# Interface mutations in a minibinder against HPr

The starting design is a helical minibinder of 82 residues, set against the bacterial phosphocarrier protein HPr.

Starting design: EIPFEELSLEERKRVIFRRIIASMKSDVREYKREIAEIEDPEEREEEYEFYRQFLLDLLSEGKDFHEGNEEIREILAELERR

Target: MEQRAVNSSALVQEFVVANRLGIHARVAAQIARVACRFESEVLMTKCGITVNGKSILDLMTLICPYGSKVHVSAKGSDAAEALNELAALFQTKFGEP

This is the structural model for those sequences.
Amino acid sequence: MEQRAVNSSALVQEFVVANRLGIHARVAAQIARVACRFESEVLMTKCGITVNGKSILDLMTLICPYGSKVHVSAKGSDAAEALNELAALFQTKFGEP
Amino acid sequence: EIPFEELSLEERKRVIFRRIIASMKSDVREYKREIAEIEDPEEREEEYEFYRQFLLDLLSEGKDFHEGNEEIREILAELERR
Repeated sequence: MEQRAVNSSALVQEFVVANRLGIHARVAAQIARVACRFESEVLMTKCGITVNGKSILDLMTLICPYGSKVHVSAKGSDAAEALNELAALFQTKFGEP
Repeated sequence: EIPFEELSLEERKRVIFRRIIASMKSDVREYKREIAEIEDPEEREEEYEFYRQFLLDLLSEGKDFHEGNEEIREILAELERR
């Protein structure tokens, strides 16, 4: 893994929004709630715009319909765990079709 | 009229905030009915708590806007009414 040394490197992972409705309010709330369980800073980036992954309103400003590619970064002592749990949300399509 | 994409981040958040409140106000009774139809009591309680916490999170995020707070509290009261 190409990370800067020692404990607090940012980790970044790309996800695809695979649920039909995209990141609407319920989905944004699920993402923010999971992210808020971790001490790490969590940011989401789409098309060069980066927002706070712990904020419902911030997440919704990205406008992420079905098929969107987003990058989620986490920085902090629990960053890997944060990304693993967020990956599970994306992989299960937030519990939606 | 300014397109959403040309709004500042703060203005975009305010537009979204208002849209969410309007949608929740329109739909809260349907959400209550859907929750009541969940057969598993633990799943039913989890879904209820999800919406309740969602409204509380909106209340917190909308604090800087000074608008919509009364409407969120009205929606919460409707959700909690038995």

All structures and binding outcomes here come from a predictive model, and none is measured experimentally.

Target residues are marked "HPr"; all others belong to the binder. Helix 1 runs along HPr Leu57, Asp58, Met60 and Thr61. Helix 2 crosses HPr Ala25, Arg26, Ala29 and Arg33, and its Glu61 hydrogen-bonds to HPr Ser55 and the backbone of HPr Ile56 and Leu57. Each variant is made from, and compared with, the best design so far.

## The central patch and its charged borders

F54M changes a helix 2 phenylalanine that rests against HPr Ala25, Ala29 and Ile56. Predicted affinity is higher, and the mutation is carried forward. Met54 touches only HPr Ala29, while Phe50 gains contact with that alanine and Leu58 with HPr Ile56. The flexible side chain may let its neighbours settle closer.

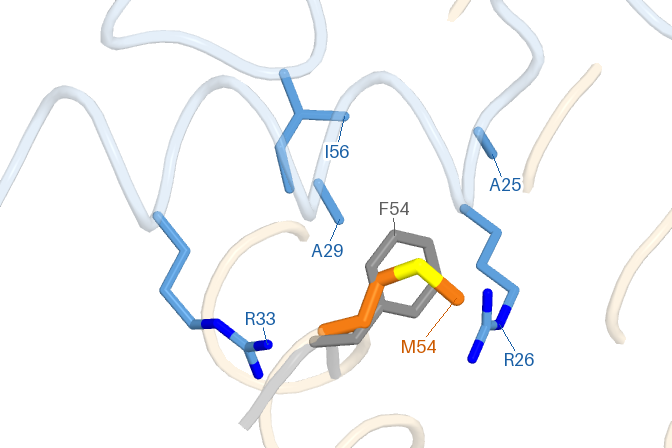
F54M near HPr Ala25, Ala29 and Ile56, with the old side chain gray, the new one orange and target residues blue. The close-ups each come from a single predicted structure, whose polar contacts are dashed; the text follows the consensus of the predictions, so the two can differ.

L9R and K13Y replace a leucine touching HPr Thr61 and a lysine that meets HPr Leu57 and forms a salt bridge with HPr Asp58. The pair scores below the best design so far and is dropped. Arg9 takes over the bridge, and Tyr13 hydrogen-bonds to the same aspartate. This arrangement may substitute poorly for the lysine, but neither mutation is isolated.

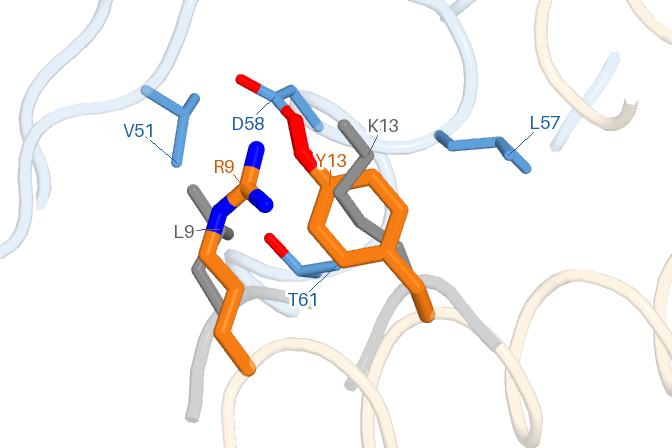
L9R and K13Y beside HPr Leu57, Asp58 and Thr61.

E47Q neutralizes a helix 2 glutamate paired with HPr Arg26. Predicted affinity is essentially unchanged, and Glu47 stays. Gln47 makes no lasting contact, suggesting that this salt bridge contributes little.

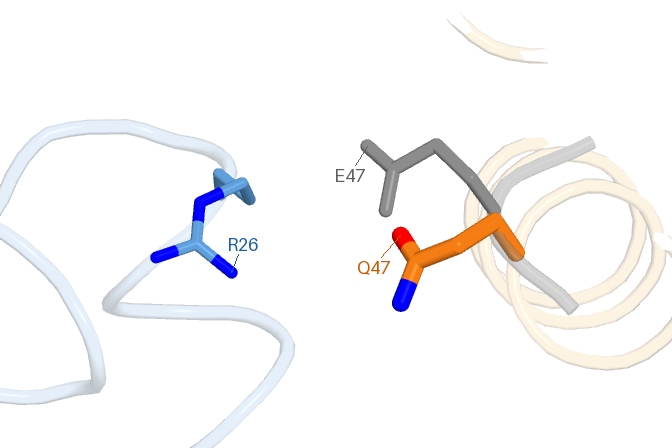
E47Q beside HPr Arg26.

In helix 1, I20V shortens a side chain touching HPr Ala25 and Met60, while M24E replaces one without a regular partner. This variant is more likely to bind, by the model, and both mutations are kept. Val20 retains its contacts, and Glu24 forms a salt bridge with HPr Arg26, which Tyr31 and Tyr51 now also touch. Either the added charge or the smaller side chain could be responsible.

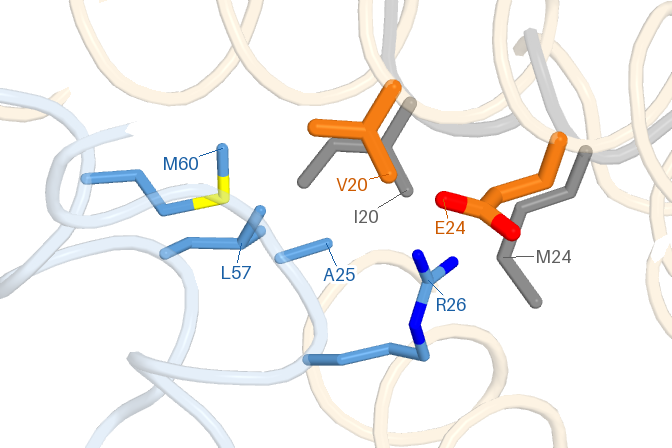
I20V and M24E near HPr Ala25, Arg26 and Met60.

## Along helices 1 and 2

L9H puts histidine in place of the leucine on HPr Thr61. It scores level with the best design so far and is not kept. His9 hydrogen-bonds to HPr Asp58 instead, apparently an even trade.

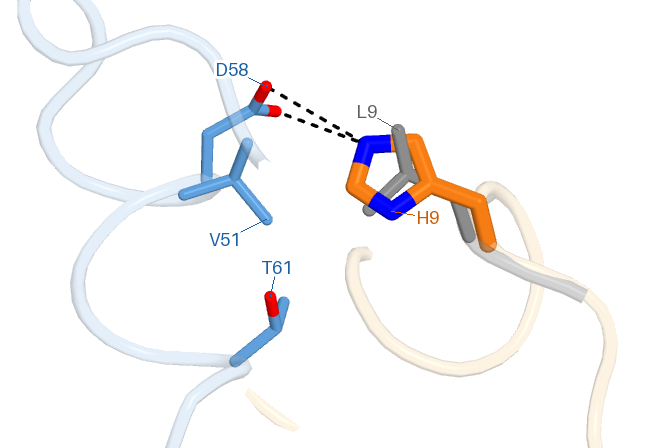
L9H near HPr Val51, Asp58 and Thr61.

D57P alters a helix 2 aspartate that only grazes HPr Ile56. Predicted affinity is far lower, so Asp57 stays. Pro57 presses against that isoleucine, while Glu61 loses its packing against HPr Ser55 and Ile56. Proline cannot donate a backbone hydrogen bond and probably distorts the helix one turn before Glu61.

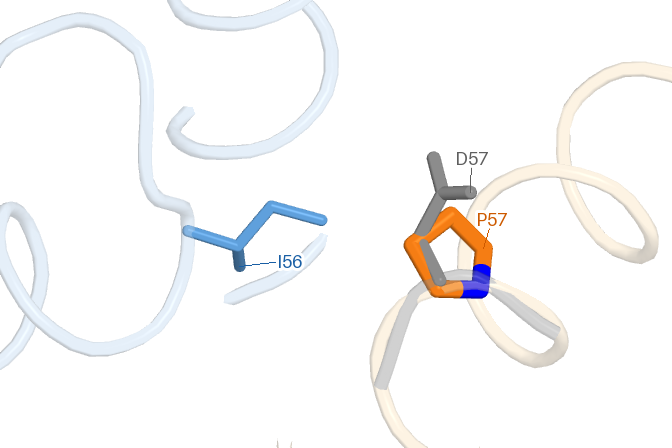
D57P beside HPr Ile56.

F17L replaces a ring lying on HPr Leu57, and E43A removes a glutamate with no stable target contact. The model finds binding about equally likely, and neither is retained. Leu17 keeps the contact and Ala43 makes none, so an aromatic ring seems unnecessary at position 17.

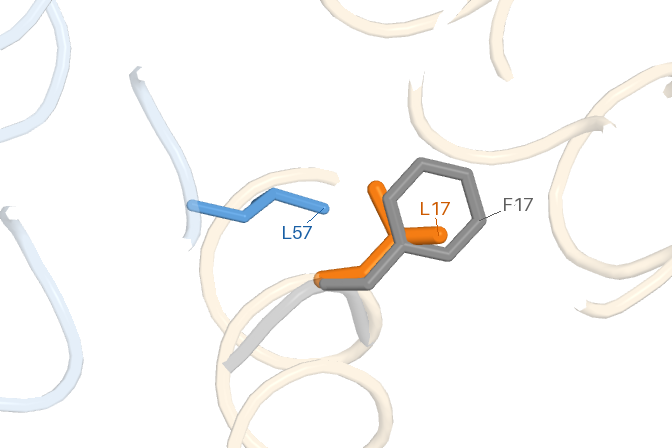
F17L beside HPr Leu57.

R12Q removes the charge from a helix 1 residue touching HPr Thr61. Predicted affinity holds steady, and Arg12 stays. Gln12 meets the same threonine, which suggests that this contact does not depend on charge.

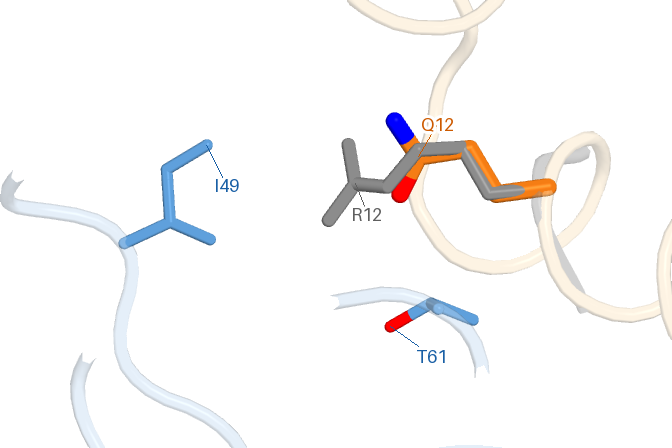
R12Q near HPr Ile49 and Thr61.

Y31R replaces the helix 1 tyrosine against HPr Arg26, alongside E80D in helix 3, off the interface. The variant scores about the same and is set aside. Arg31 brings a like charge near HPr Arg26, which loses its contacts with Glu24, Tyr51 and Met54. That this costs so little argues against an essential role for the Glu24 bridge.

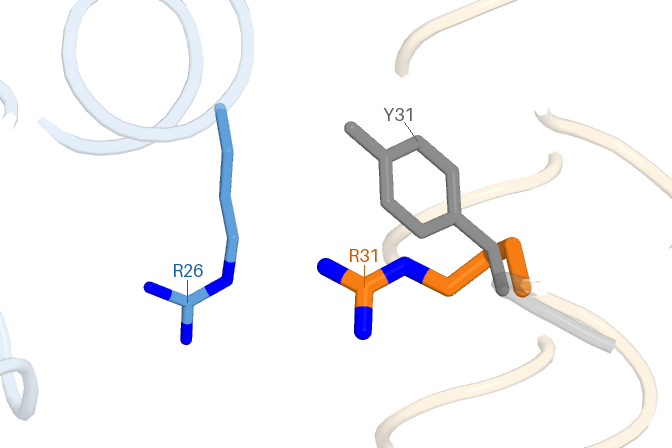
Y31R beside HPr Arg26.

L9H returns with D57A, changing the leucine on HPr Thr61 and the aspartate that skims HPr Ile56. Predicted affinity hardly moves, and neither is adopted. His9 again bonds to HPr Asp58, while Ala57 remains at the margin. Position 57 appears to tolerate a small, helix-friendly residue without a charge.

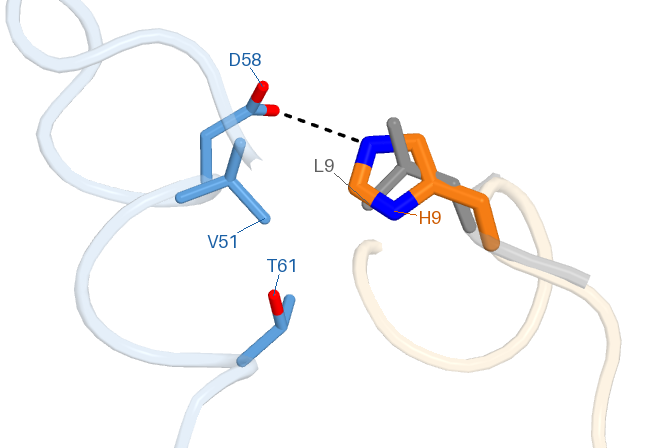
L9H with HPr Val51, Asp58 and Thr61.

## The N-terminal loop and the hydrophobic face

F4V shrinks the loop residue that covers HPr Thr61 and Ile63. By the model, the variant is less likely to bind, and Phe4 stays. Val4 makes no persistent contact, and Leu9 also leaves HPr Thr61. Valine is probably too short to reach this patch.

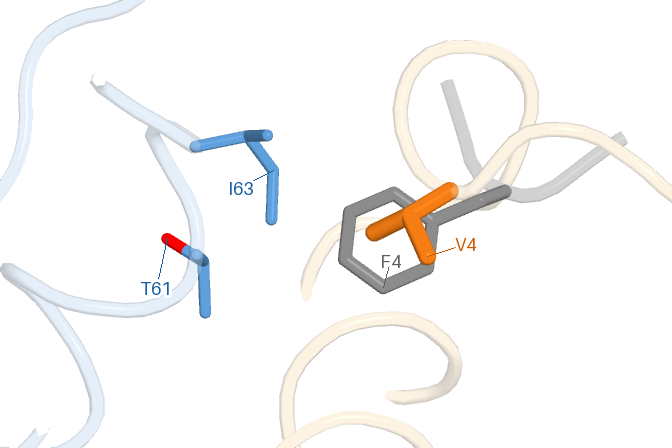
F4V near HPr Thr61 and Ile63.

L9H, K13Y, F50Y and E61H come together. Leu9 touches HPr Thr61, Lys13 pairs with HPr Asp58, Phe50 covers HPr Ala29, Gln30 and Arg33, and Glu61 bonds to HPr Ser55, Ile56 and Leu57. The combination scores far below the best design so far and is discarded. The model cannot place this binder reliably, so its new contacts are unknown. Losing Glu61 is a plausible cause, since a carboxylate suits the exposed backbone amides at the start of a helix, but the effects cannot be separated.

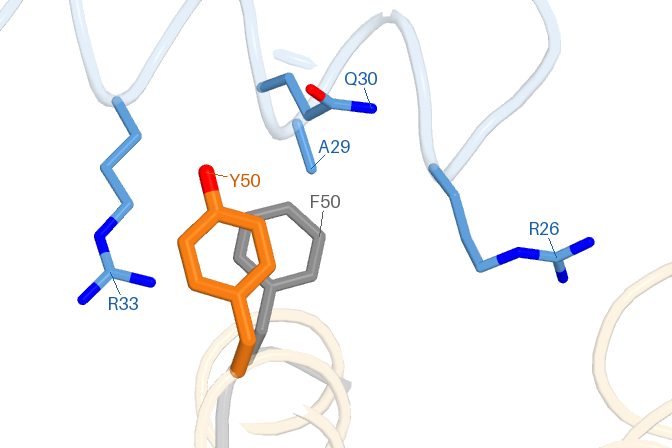
F50Y, overlaid on the earlier design's pose, near HPr Ala29, Gln30 and Arg33.

L58W enlarges a helix 2 leucine seated on HPr Ile56 and Leu57. Binding becomes far less likely, by the model, and Leu58 is retained. Trp58 touches the same pair, but Glu24, Tyr31 and Tyr51 all lose HPr Arg26. Similar losses were tolerated earlier, so the likelier problem is that the bulky ring disturbs how the helices sit.

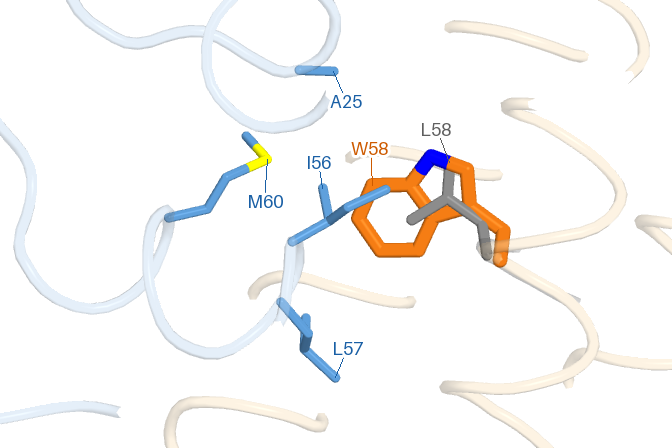
L58W among HPr Ala25, Ile56, Leu57 and Met60.

I16V trims a helix 1 residue on HPr Met60 and Thr61, while Y31K replaces the tyrosine against HPr Arg26. Predicted affinity is similar, and the pair is not kept. Val16 preserves both contacts, whereas Lys31 has no regular partner. The Glu24 bridge disappears and again seems dispensable.

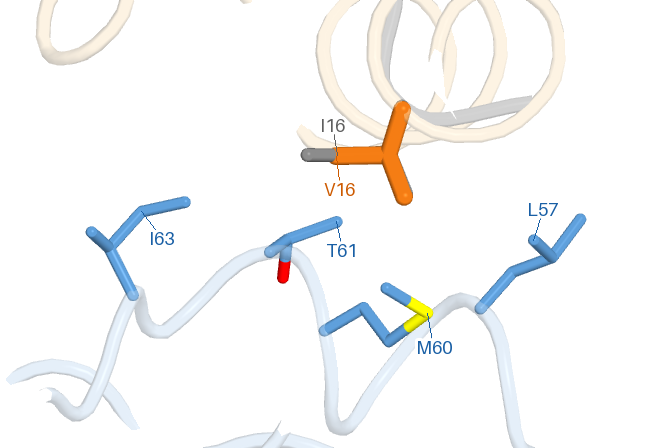
I16V near HPr Met60 and Thr61.

F4Y, K13A, F50I and L58I alter, respectively, the ring on HPr Thr61 and Ile63, the bridge to HPr Asp58, the cover over HPr Ala29, Gln30 and Arg33, and the contact with HPr Ile56 and Leu57. This variant scores below the best design so far and is dropped. Tyr4 adds a hydrogen bond to the backbone of HPr Thr61, but Ala13 loses the bridge, Ile50 keeps only HPr Arg33 and Ile58 only HPr Ile56. Together, the losses probably outweigh the new bond.

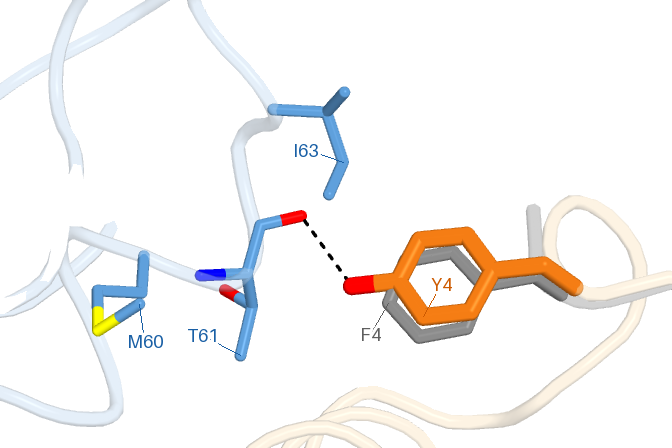
F4Y near HPr Met60, Thr61 and Ile63.

## The rim of the interface

R12K exchanges the basic residue on HPr Thr61, and V28I enlarges a helix 1 valine without a stable target contact. The variant scores about even and is not carried forward. Lys12 keeps the contact and Ile28 gains none, as might be expected of conservative changes.

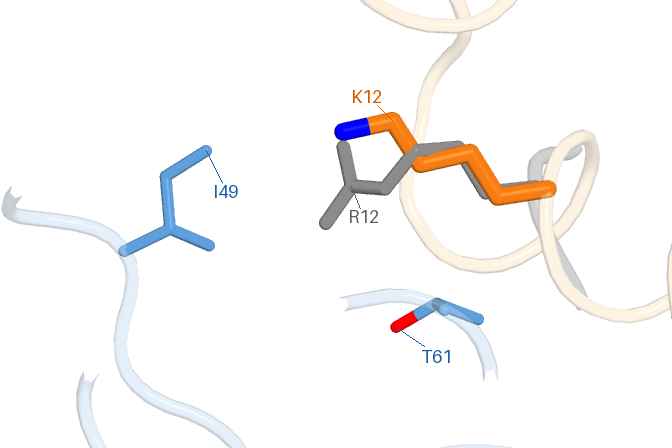
R12K near HPr Ile49 and Thr61.

R12K and F17L reappear with F65L and R73K. Arg12 touches HPr Thr61, Phe17 lies on HPr Leu57, Phe65 just brushes that leucine, and Arg73 in helix 3 has no target partner. Predicted affinity is higher, and all four are kept. Their own contacts are unchanged; elsewhere Asp57 pairs with HPr Arg33, and Tyr31 and Tyr51 ease away from HPr Arg26. The Asp57 bridge also appears in neutral variants, so the contacts do not explain the gain.

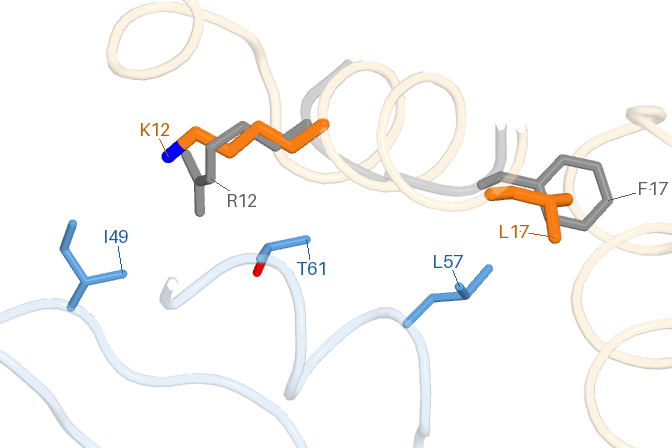
R12K and F17L near HPr Leu57 and Thr61.

L9H is next combined with Y51S, replacing the leucine on HPr Thr61 and a helix 2 tyrosine now only lightly touching HPr Arg26. Binding is about as likely as before, by the model, and neither is adopted. His9 hydrogen-bonds to HPr Asp58 and Ser51 to HPr Arg26, while the Asp57 bridge is lost. The new bonds may do little more than replace bonds to water.

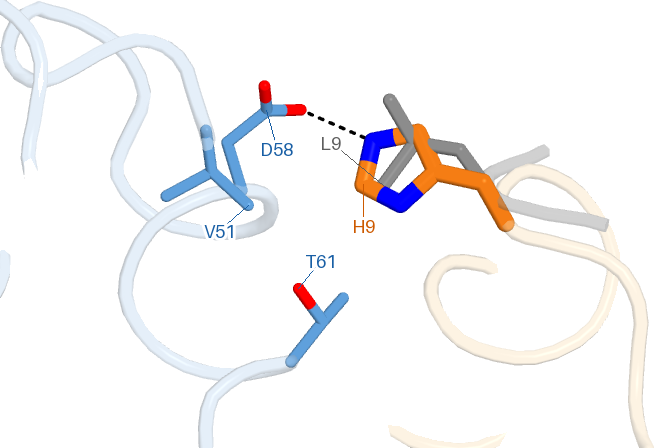
L9H beside HPr Asp58 and Thr61.

D57Y replaces the aspartate now paired with HPr Arg33. Predicted affinity is lower, and Asp57 stays. Tyr57 bonds to the backbone of HPr Lys54 and lies against HPr Ser55 and Ile56. Glu61 loses its packing there and sits near the like charge of HPr Asp58. As with proline, the likely cost is disturbance of Glu61.

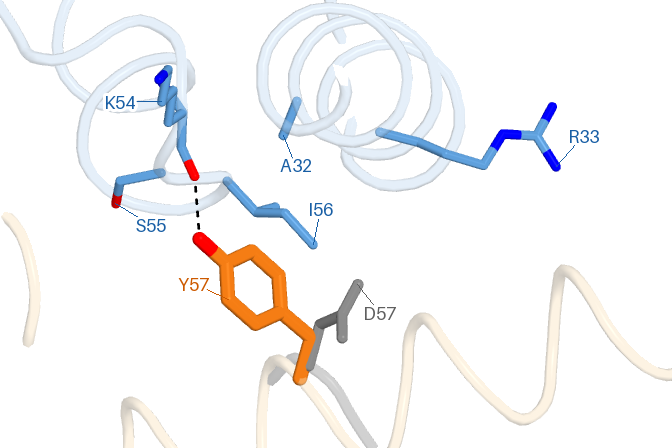
D57Y near HPr Arg33, Lys54, Ser55 and Ile56.

## The whole interface

The best design overall carries R12K, F17L, I20V, M24E, F54M, F65L and R73K. It scores far above the starting design, and its interface is predicted with confidence.

Final design: EIPFEELSLEEKKRVILRRVIASEKSDVREYKREIAEIEDPEEREEEYEFYRQMLLDLLSEGKDLHEGNEEIKEILAELERR

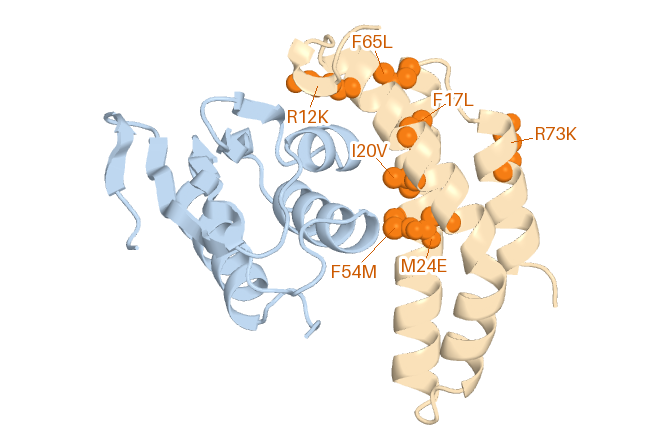
The final complex, with HPr pale blue, the binder pale orange and side chains that differ from the start as orange spheres.

The predictions favor a hydrophobic face of moderately sized side chains: methionine at position 54 over HPr Ala25 and Ala29, leucine at 58 on HPr Ile56 and Leu57, and aliphatic residues at 16, 17 and 20 along HPr Leu57, Met60 and Thr61. Position 4 does better with a ring that reaches HPr Ile63. They also support keeping Glu61 at the start of the HPr Ile56 helix, Lys13 opposite HPr Asp58 and Phe50 over HPr Ala29 to Arg33, although these are changed only in combinations.

Positions 9, 12, 31 and 47 are more permissive, and neither the Glu24 nor the Glu47 salt bridge to HPr Arg26 appears essential. Position 57 is best kept small and compatible with a helix. By the model, the changes to avoid are shortening residue 4, crowding position 58 with tryptophan, and placing proline or tyrosine at 57, where new contacts come at the expense of those made by Glu61.